Client: My target is the DM10 domain of zebrafish EF-hand domain-containing family member C2: VSNVLRFVGKMLTDSPVDKERVFIICFYLTDDTIAVFEPPQRNSGVIGGKFLERGRVKKPGQELFKSEMSEYFTAQDLYVGAHLLLNSQPFQLVDADDFTFSYMEQHA

My starting antibody Fv is: VH: QVQLVQSGAEVKKPGASVKVSCKASGYTFTKYYIHWVRQAPGQGLEWMGYIDPKNGETKYNEKFKGKATMTSDTSASTAYMELSSLRSDDTAVYYCARVVILGTQAFGYWGQGTTVTVSS VL: DIVMTQSPSTLSASVGDRVTITCKASQSIGENYAWYQQKPGKAPKLLISDQGELMSGVPSRFSGSGSGTEFTLTISSLQPDDFATYFCQQTKEDPLTFGQGTKLEIK

This is the structural model for those sequences.
């Protein structure tokens, strides 16, 4: 069964403009890929769009120190509070849909 | 599991009013807006507006201002929509709905619908 | 208001067919659309969410594509469970608006 985990992400940034932006991070359980889009802000005229095309995403900071961890994110690495490097920008996952919360509870 | 359960079908005469309920479970009720969508017989879907259960704030599609009144009861995890001065063209199925995830506008969760029939 | 216009209104097809339903927006909505399936007496079911994302549990034979003003829902190999009415929606701005529907019937 093909399932998608969905999170709300926020940039970790000092930019006042970027602090207000909201992103949806989709993690595809079938192949461990991630896609990211920015939805339009309600009634703003801003159209939104794809921020990151679907693909595997590397974990931050792994290459400077030998690690037993996977080079790429897997489902176990994703939770509310997790940090990702998306399109060269740092993000924090700050919320999830209800399917994702249930998935995380069942697979903790 | 998220569920939206609506009150039962209603048959009303023109000029009456009706109040449809939508009881939410499986999530924090105040986290998401409750939207209302109508579907007249043989027709498509029309967005009517929403209520924010956290603070009672509403937004109505202009087409339904003065016809629909949306309220909620946080202690009962229930949203309500009242239709006033019913006419035969208010006959429709009325759905409550919730988005998949905050920040998006596609409705992932729907009530089973409440049929309101207005007959002269 | 953004008007969403679907075509065709009714589509007759057989199991195994590739089916395409088109939705046209009266102004650009980027990739901000959704697709729903509805069976008689039931609430709509979300198939394709904002930006063309396939919902969990929806068969991979369903796909959405398009940007700007024209969008398609494609069913690559029609199954008996797929005979229903389909609605598009723009998810860009209020008032949220839907297409008038496409009834997919068995031939």
């Amino acid at each position: 069964v093909s399932n998608v985990l969905r999170f709300v992400g926020k940039m970790l940034t000092d930019s006042p403009v970027d602090k207000e932006r909201v992103f949806i991070i989709c993690f595809y359980l079938t192949d461990d890929t991630i896609a990211v889009f920015e939805p339009p802000q309600r009634n703003s005229g801003v159209i939104g769009g794809k921020f990151l095309e679907r693909g595997r995403v590397k974990k931050p900071g792994q290459e400077l120190f030998k690690s037993e961890m996977s080079e790429y994110f897997t489902a176990q690495d994703l939770y509310v509070g997790a940090h990702l490097l998306l399109n060269s920008q740092p993000f924090q996952l700050v919320d999830a849909d209800d399917f994702t919360f249930s998935y995380m509870e069942q697979h903790a | 599991q998220v569920q939206l359960v609506q009150s039962g079908a209603e048959v009303k005469k023109p000029g009456a009013s009706v109040k449809v309920s939508c009881k939410a479970s499986g999530y924090t009720f105040t986290k998401y807006y409750i939207h209302w969508v109508r579907q007249a017989p043989g027709q498509g879907l029309e967005w009517m507006g929403y209520i924010d259960p956290k603070n009672g704030e509403t937004k109505y599609n202009e087409k339904f201002k003065g016809k629909a009144t949306m309220t909620s009861d946080t202690s009962a995890s229930t949203a309500y929509m009242e239709l006033s001065s019913l006419r035969s063209d208010d006959t429709a199925v009325y759905y409550c709905a919730r988005v998949v995830i905050l920040g998006t506008q596609a409705f992932g969760y729907w009530g089973q619908g409440t049929t309101v029939t207005v007959s002269s | 208001d953004i008007v969403m216009t679907q075509s065709p209104s009714t589509l007759s097809a057989s199991v195994g067919d590739r089916v395409t339903i088109t939705c046209k927006a009266s102004q650009s909505i980027g990739e901000n659309y959704a697709w729903y399936q509805q069976k008689p007496g039931k609430a709509p079911k979300l198939l394709i969410s904002d930006q063309g994302e396939l919902m969990s549990g929806v068969p991979s034979r369903f796909s959405g594509s398009g940007s700007g003003t024209e969008f398609t829902l494609t069913i690559s190999s029609l199954q008996p469970d797929d005979f229903a009415t389909y609605f598009c929606q723009q998810t860009k701005e209020d008032p949220l608006t839907f297409g008038q529907g496409t009834k997919l019937e068995i031939k």

What is the site like?

Consultant: Its centre is a sheet carrying Arg6, Val8, Ile24 and Phe37, met by CDR-H3 and CDR-L2. Around it lie an acidic patch (Asp95, Asp97, Asp98) and a loop bearing Pro39, Pro40, Arg42 and Ile47. Binder residues are marked VH or VL, and the rest are the target's; numbering is sequential along each chain. All structures and outcomes here are predictions, so experiments might disagree.

Client: Is the first trial, VH Y109K, an improvement or a regression?

Consultant: VH Tyr109 in CDR-H3 only grazes Asp98 and Phe99. The change is a slight predicted regression. Lysine forms a salt bridge with Asp98, but VH Thr104 leaves Phe37 and contacts near the target's N-terminus shift, which may outweigh the gain.

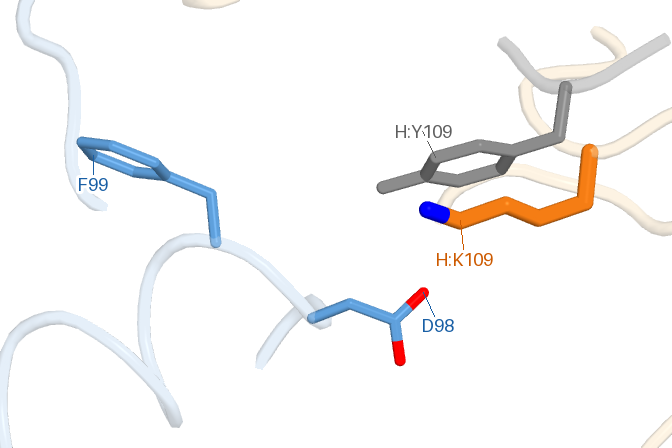
VH Y109K near Asp98 and Phe99, with the old side chain gray, the new one orange and target residues blue. Each close-up shows one of several predicted models, with close polar atoms joined by dashes; the discussion ignores those that don't recur across predictions.

Client: Do VH Y32F, VH Q105Y and VL N32W together do anything to predicted binding?

Consultant: VH Tyr32 skims Ala96 and Asp98, VH Gln105 hydrogen-bonds to Arg42, and VL Asn32 touches Pro40 and bonds to Ile47's backbone. The set slightly weakens predicted binding. The tryptophan covers Phe37 through Pro40, Gly48 and Gly49, the tyrosine rests on Arg42, and the phenylalanine has no steady contact. Losing both hydrogen bonds may offset the extra packing.

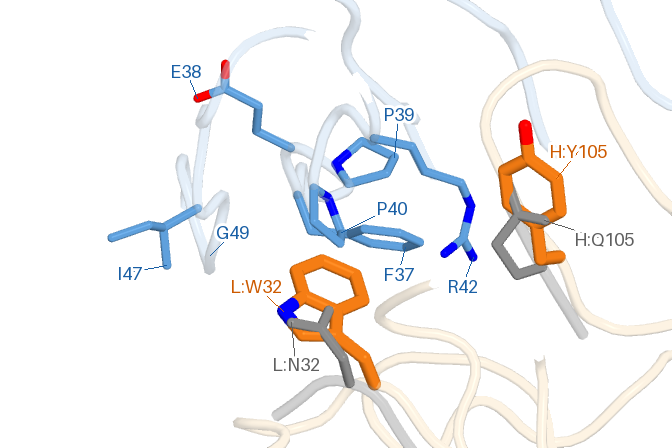
VL N32W and VH Q105Y with Phe37, Pro40, Arg42 and Ile47.

Client: Is the VL G30M variant predicted to bind better or worse?

Consultant: VL Gly30 in CDR-L1 hardly reaches Ile47. Predicted binding is about the same. Methionine packs against Ile47, but polar links to Arg42 and Lys50 disappear elsewhere, perhaps cancelling the benefit.

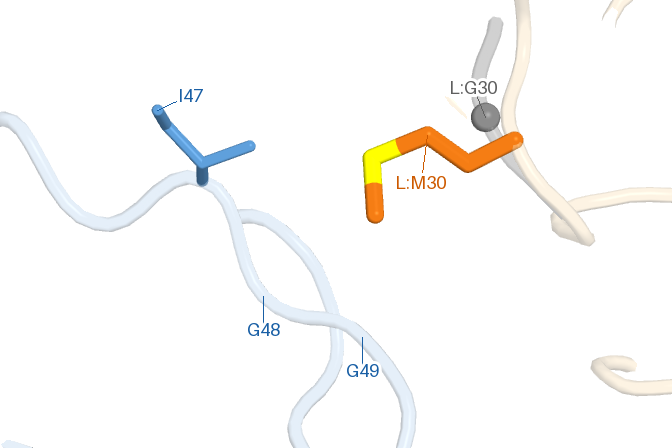
VL G30M beside Ile47, Gly48 and Gly49.

Client: Is combining VH K59N, VH I101K, VH L102M and VL S56I a step forward or back?

Consultant: VH Ile101 nestles among Arg6, Phe7, Val8, Ala96 and Asp97, while VL Ser56 touches Asn3 and bonds to Val4's backbone. VH Lys59 brushes Asn43, and VH Leu102 brushes Val8, Ile24 and Asp95. The prediction is a large regression, with no reliable pose from which to read contacts. Burying a charge at VH 101 is a plausible cause, though no change is isolated.

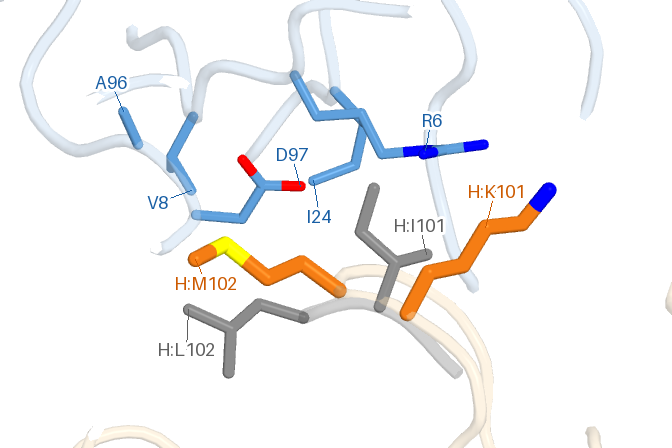
VH I101K and VH L102M near Arg6, Val8 and Ile24, with the old binder laid onto the new pose.

Client: Does VL Q51W have any effect?

Consultant: VL Gln51 in CDR-L2 lies against Phe37, its backbone bonding to Lys50. The change is predicted to be neutral. Tryptophan reaches Ile24, Phe37 and Pro39, but VH Thr104 and VL Asp50 lose Phe37, so it may merely replace its neighbours' packing.

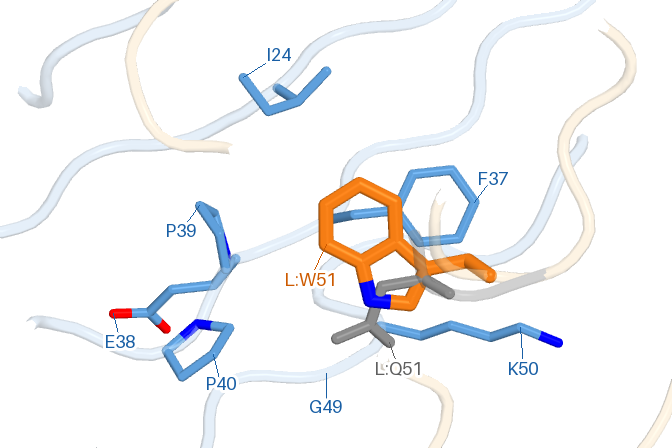
VL Q51W with Ile24, Phe37, Pro39 and Lys50.

Client: Would the VH T104V variant be expected to bind better or worse than the starting design?

Consultant: VH Thr104 in CDR-H3 sits on Ile24 and Phe37. The variant is predicted to bind better and becomes the best design so far. Valine keeps both contacts and adds Pro39. Swapping a hydroxyl for a methyl preserves the shape and probably suits this nonpolar patch.

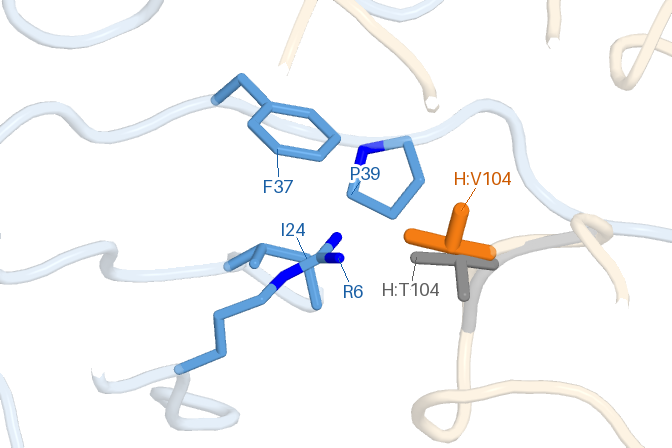
VH T104V with Ile24, Phe37 and Pro39.

Client: On top of that, are VH V100W, VL K92L and VL E93T an improvement or a regression?

Consultant: VH Val100 touches Asp97, VL Lys92 touches Ile47, and VL Glu93 has no stable partner. This is a predicted improvement, and all three carry forward. Tryptophan packs against Arg6 and Asp97, leucine against Pro40 and Ile47, and threonine stays unengaged. VL Glu53 also gains a salt bridge to Arg6. A broad ring against arginine may help, but this trial cannot divide the credit.

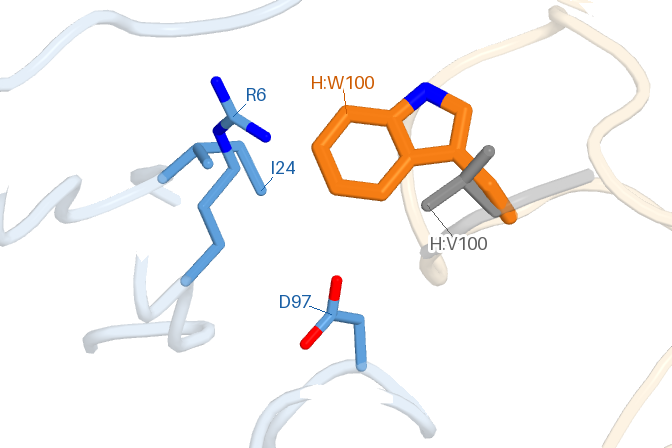
VH V100W with Arg6, Ile24 and Asp97.

Client: Do VH G103F, VH Q105D, VL G30R and VL N32W alter modelled binding at all?

Consultant: Now VH Gly103 grazes Pro39 and Pro40, VH Gln105 grazes Arg42, VL Gly30 has no lasting contact, and VL Asn32 touches Pro40. Predicted binding hardly moves, so none is kept. Phenylalanine finds Val8 and Val22, aspartate pairs with Arg42, arginine bonds to the Ile47 and Gly48 backbone, and tryptophan covers Phe37 and the loop. VL Leu92 loses Ile47, but the contacts don't really explain the tie.

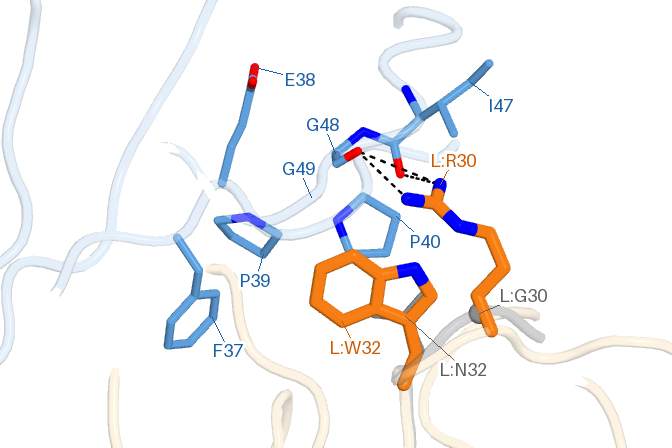
VL N32W and VL G30R with Phe37, Pro40, Ile47 and Gly48.

Client: Is a variant with VH Y50Q, VH Q105D, VH Y109K and VL N32W predicted to bind better or worse?

Consultant: VH Tyr50 and VH Gln105 just reach Arg42, VH Tyr109 skims Asp98 and Phe99, and VL Asn32 meets Pro40. Computed binding is about the same. Glutamine and aspartate engage Arg42, lysine pairs with Asp98, and tryptophan again spreads over the loop. Exposed polar pairs may barely repay the cost of shedding water, and VH Val104 loses Phe37.

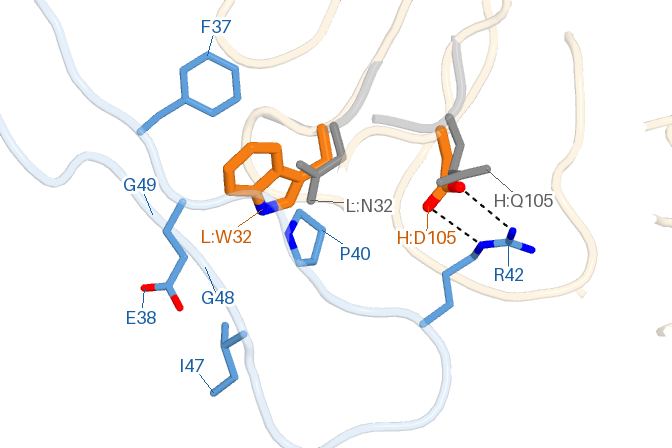
VL N32W and VH Q105D with Phe37, Pro40 and Arg42.

Client: Is VL Q51Y a gain or a loss?

Consultant: VL Gln51 still rests on Phe37. The variant is predicted to perform on par. Tyrosine keeps Phe37, adds Gly49 and Lys50, and bonds to Gly49's backbone, while VL Ser56 loses its bond to Val4. With tryptophan also neutral here, extra aromatic surface seems to buy little.

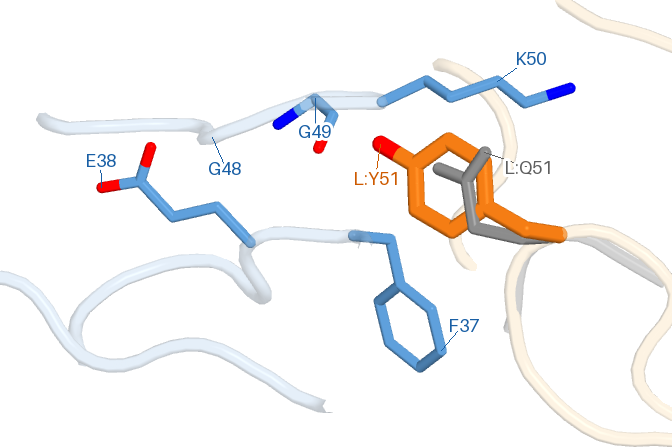
VL Q51Y with Phe37, Gly49 and Lys50.

Client: Does VH W100M do anything to computed binding?

Consultant: VH Trp100 lies against Arg6 and Asp97. The change weakens predicted binding, so tryptophan stays. Methionine retains only Arg6, while VH Val104 leaves Pro39 and VL Glu53 stops packing against Arg6. The large, rigid ring probably both fills this space and supports its neighbours.

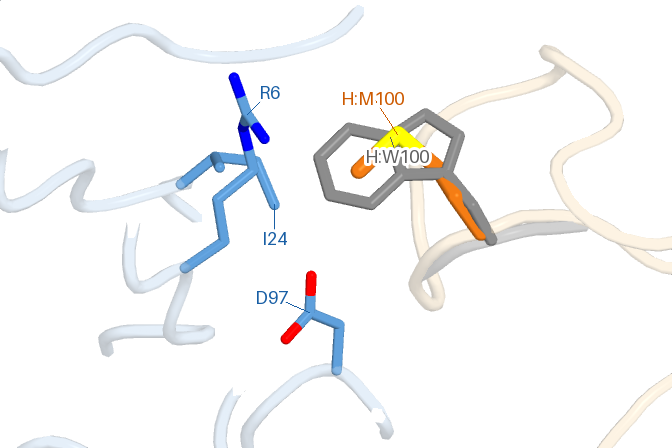
VH W100M with Arg6, Ile24 and Asp97.

Client: Would a variant with VH Y32F, VH W100F, VH Q105Y and VL N32W be expected to bind better or worse than the best design so far?

Consultant: VH Trp100 holds Arg6 and Asp97, and VL Asn32 meets Pro40. VH Tyr32 brushes Ala96 and Asp98, and VH Gln105 brushes Arg42. Binding is predicted to be worse. VH Tyr105 packs against Arg42 and VL Trp32 covers the loop, but VH Phe32 is unengaged and VH Phe100 misses Asp97. The losses echo the methionine variant, suggesting the smaller ring falls short, though the other three changes also did slightly worse together earlier.

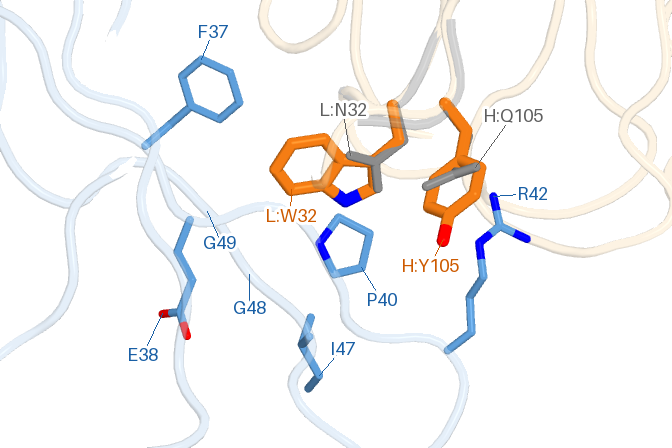
VL N32W and VH Q105Y with Phe37, Pro40, Arg42 and Gly48.

Client: Are VH L102K, VH G103F, VH Q105D and VL N32W an improvement or a regression?

Consultant: VH Leu102 lightly touches Val8, Ile24 and Asp95. VH Gly103 skims Pro39 and Pro40, VH Gln105 skims Arg42, and VL Asn32 rests on Pro40. The set is a slight predicted improvement, and all four are kept. Phenylalanine packs against Val8 and Val22, aspartate forms a salt bridge with Arg42, and tryptophan covers Phe37, Pro39, Pro40, Gly48 and Gly49. Lysine's contacts are as faint as leucine's. The other three changes tied when accompanied by VL G30R, so positive charge near Asp95 might help, or omitting that arginine might.

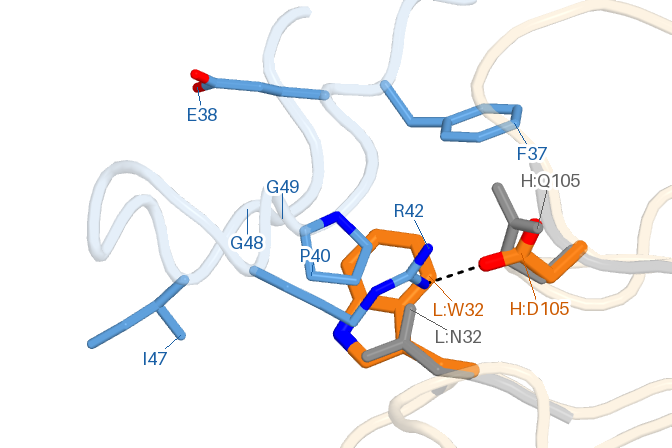
VL N32W and VH Q105D with Phe37, Pro40, Arg42 and Gly49.

Client: Does VL W32I make any difference?

Consultant: VL Trp32 spans Phe37 and those prolines and glycines. Replacing it is predicted to be neutral, so the design stands. Isoleucine touches only Pro40, while VL Thr93 and VL Asp94 gain hydrogen bonds to Asn43. Those may compensate, or the tryptophan's broad contact may be worth little.

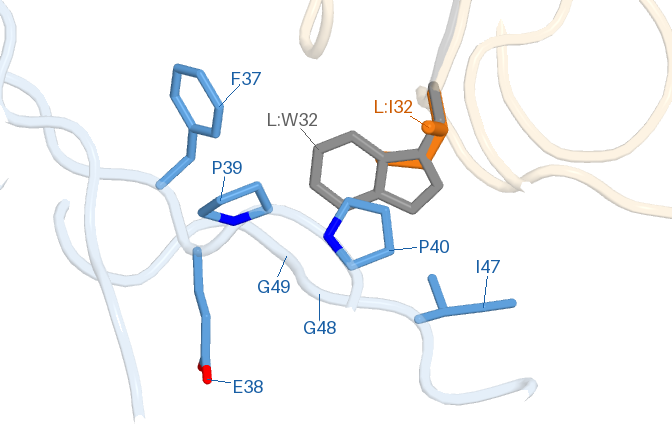
VL W32I with Phe37, Pro39, Pro40 and Gly49.

Client: Which design is best overall?

Consultant: The one with VH V100W, L102K, G103F, T104V and Q105D, plus VL N32W, K92L and E93T. It is predicted to bind far better than the start, with a confidently modelled interface: VH: QVQLVQSGAEVKKPGASVKVSCKASGYTFTKYYIHWVRQAPGQGLEWMGYIDPKNGETKYNEKFKGKATMTSDTSASTAYMELSSLRSDDTAVYYCARVWIKFVDAFGYWGQGTTVTVSS VL: DIVMTQSPSTLSASVGDRVTITCKASQSIGEWYAWYQQKPGKAPKLLISDQGELMSGVPSRFSGSGSGTEFTLTISSLQPDDFATYFCQQTLTDPLTFGQGTKLEIK

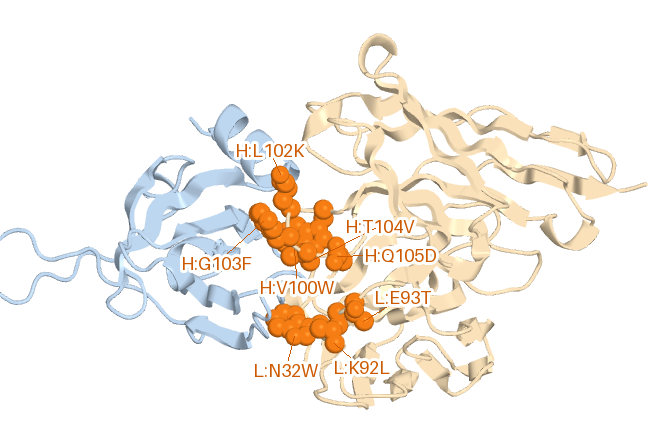
The final complex, target pale blue and binder pale orange, with changed side chains as orange spheres.

Client: What does this target want from a binder?

Consultant: The predictions favor a nonpolar CDR-H3 core: tryptophan at VH 100 against Arg6 and Asp97, isoleucine at VH 101 against the sheet, and valine at VH 104 on Ile24 and Phe37. Single changes support VH 100 and VH 104, whereas VH Ile101, and VH Phe103 on Val8 and Val22, rest on contacts and combined changes.

Around that core, the favored design matches charges: VH Lys31 with Asp95, VH Arg98 with Asp98, VL Glu53 with Arg6, and VH Asp105 and VL Asp94 with Arg42. VL 30, 32 and 51 tolerate varied side chains. Avoid shrinking VH 100 and, probably, putting a charge at VH 101. Extra bulk or salt bridges at the rim often add contacts without improving predicted binding.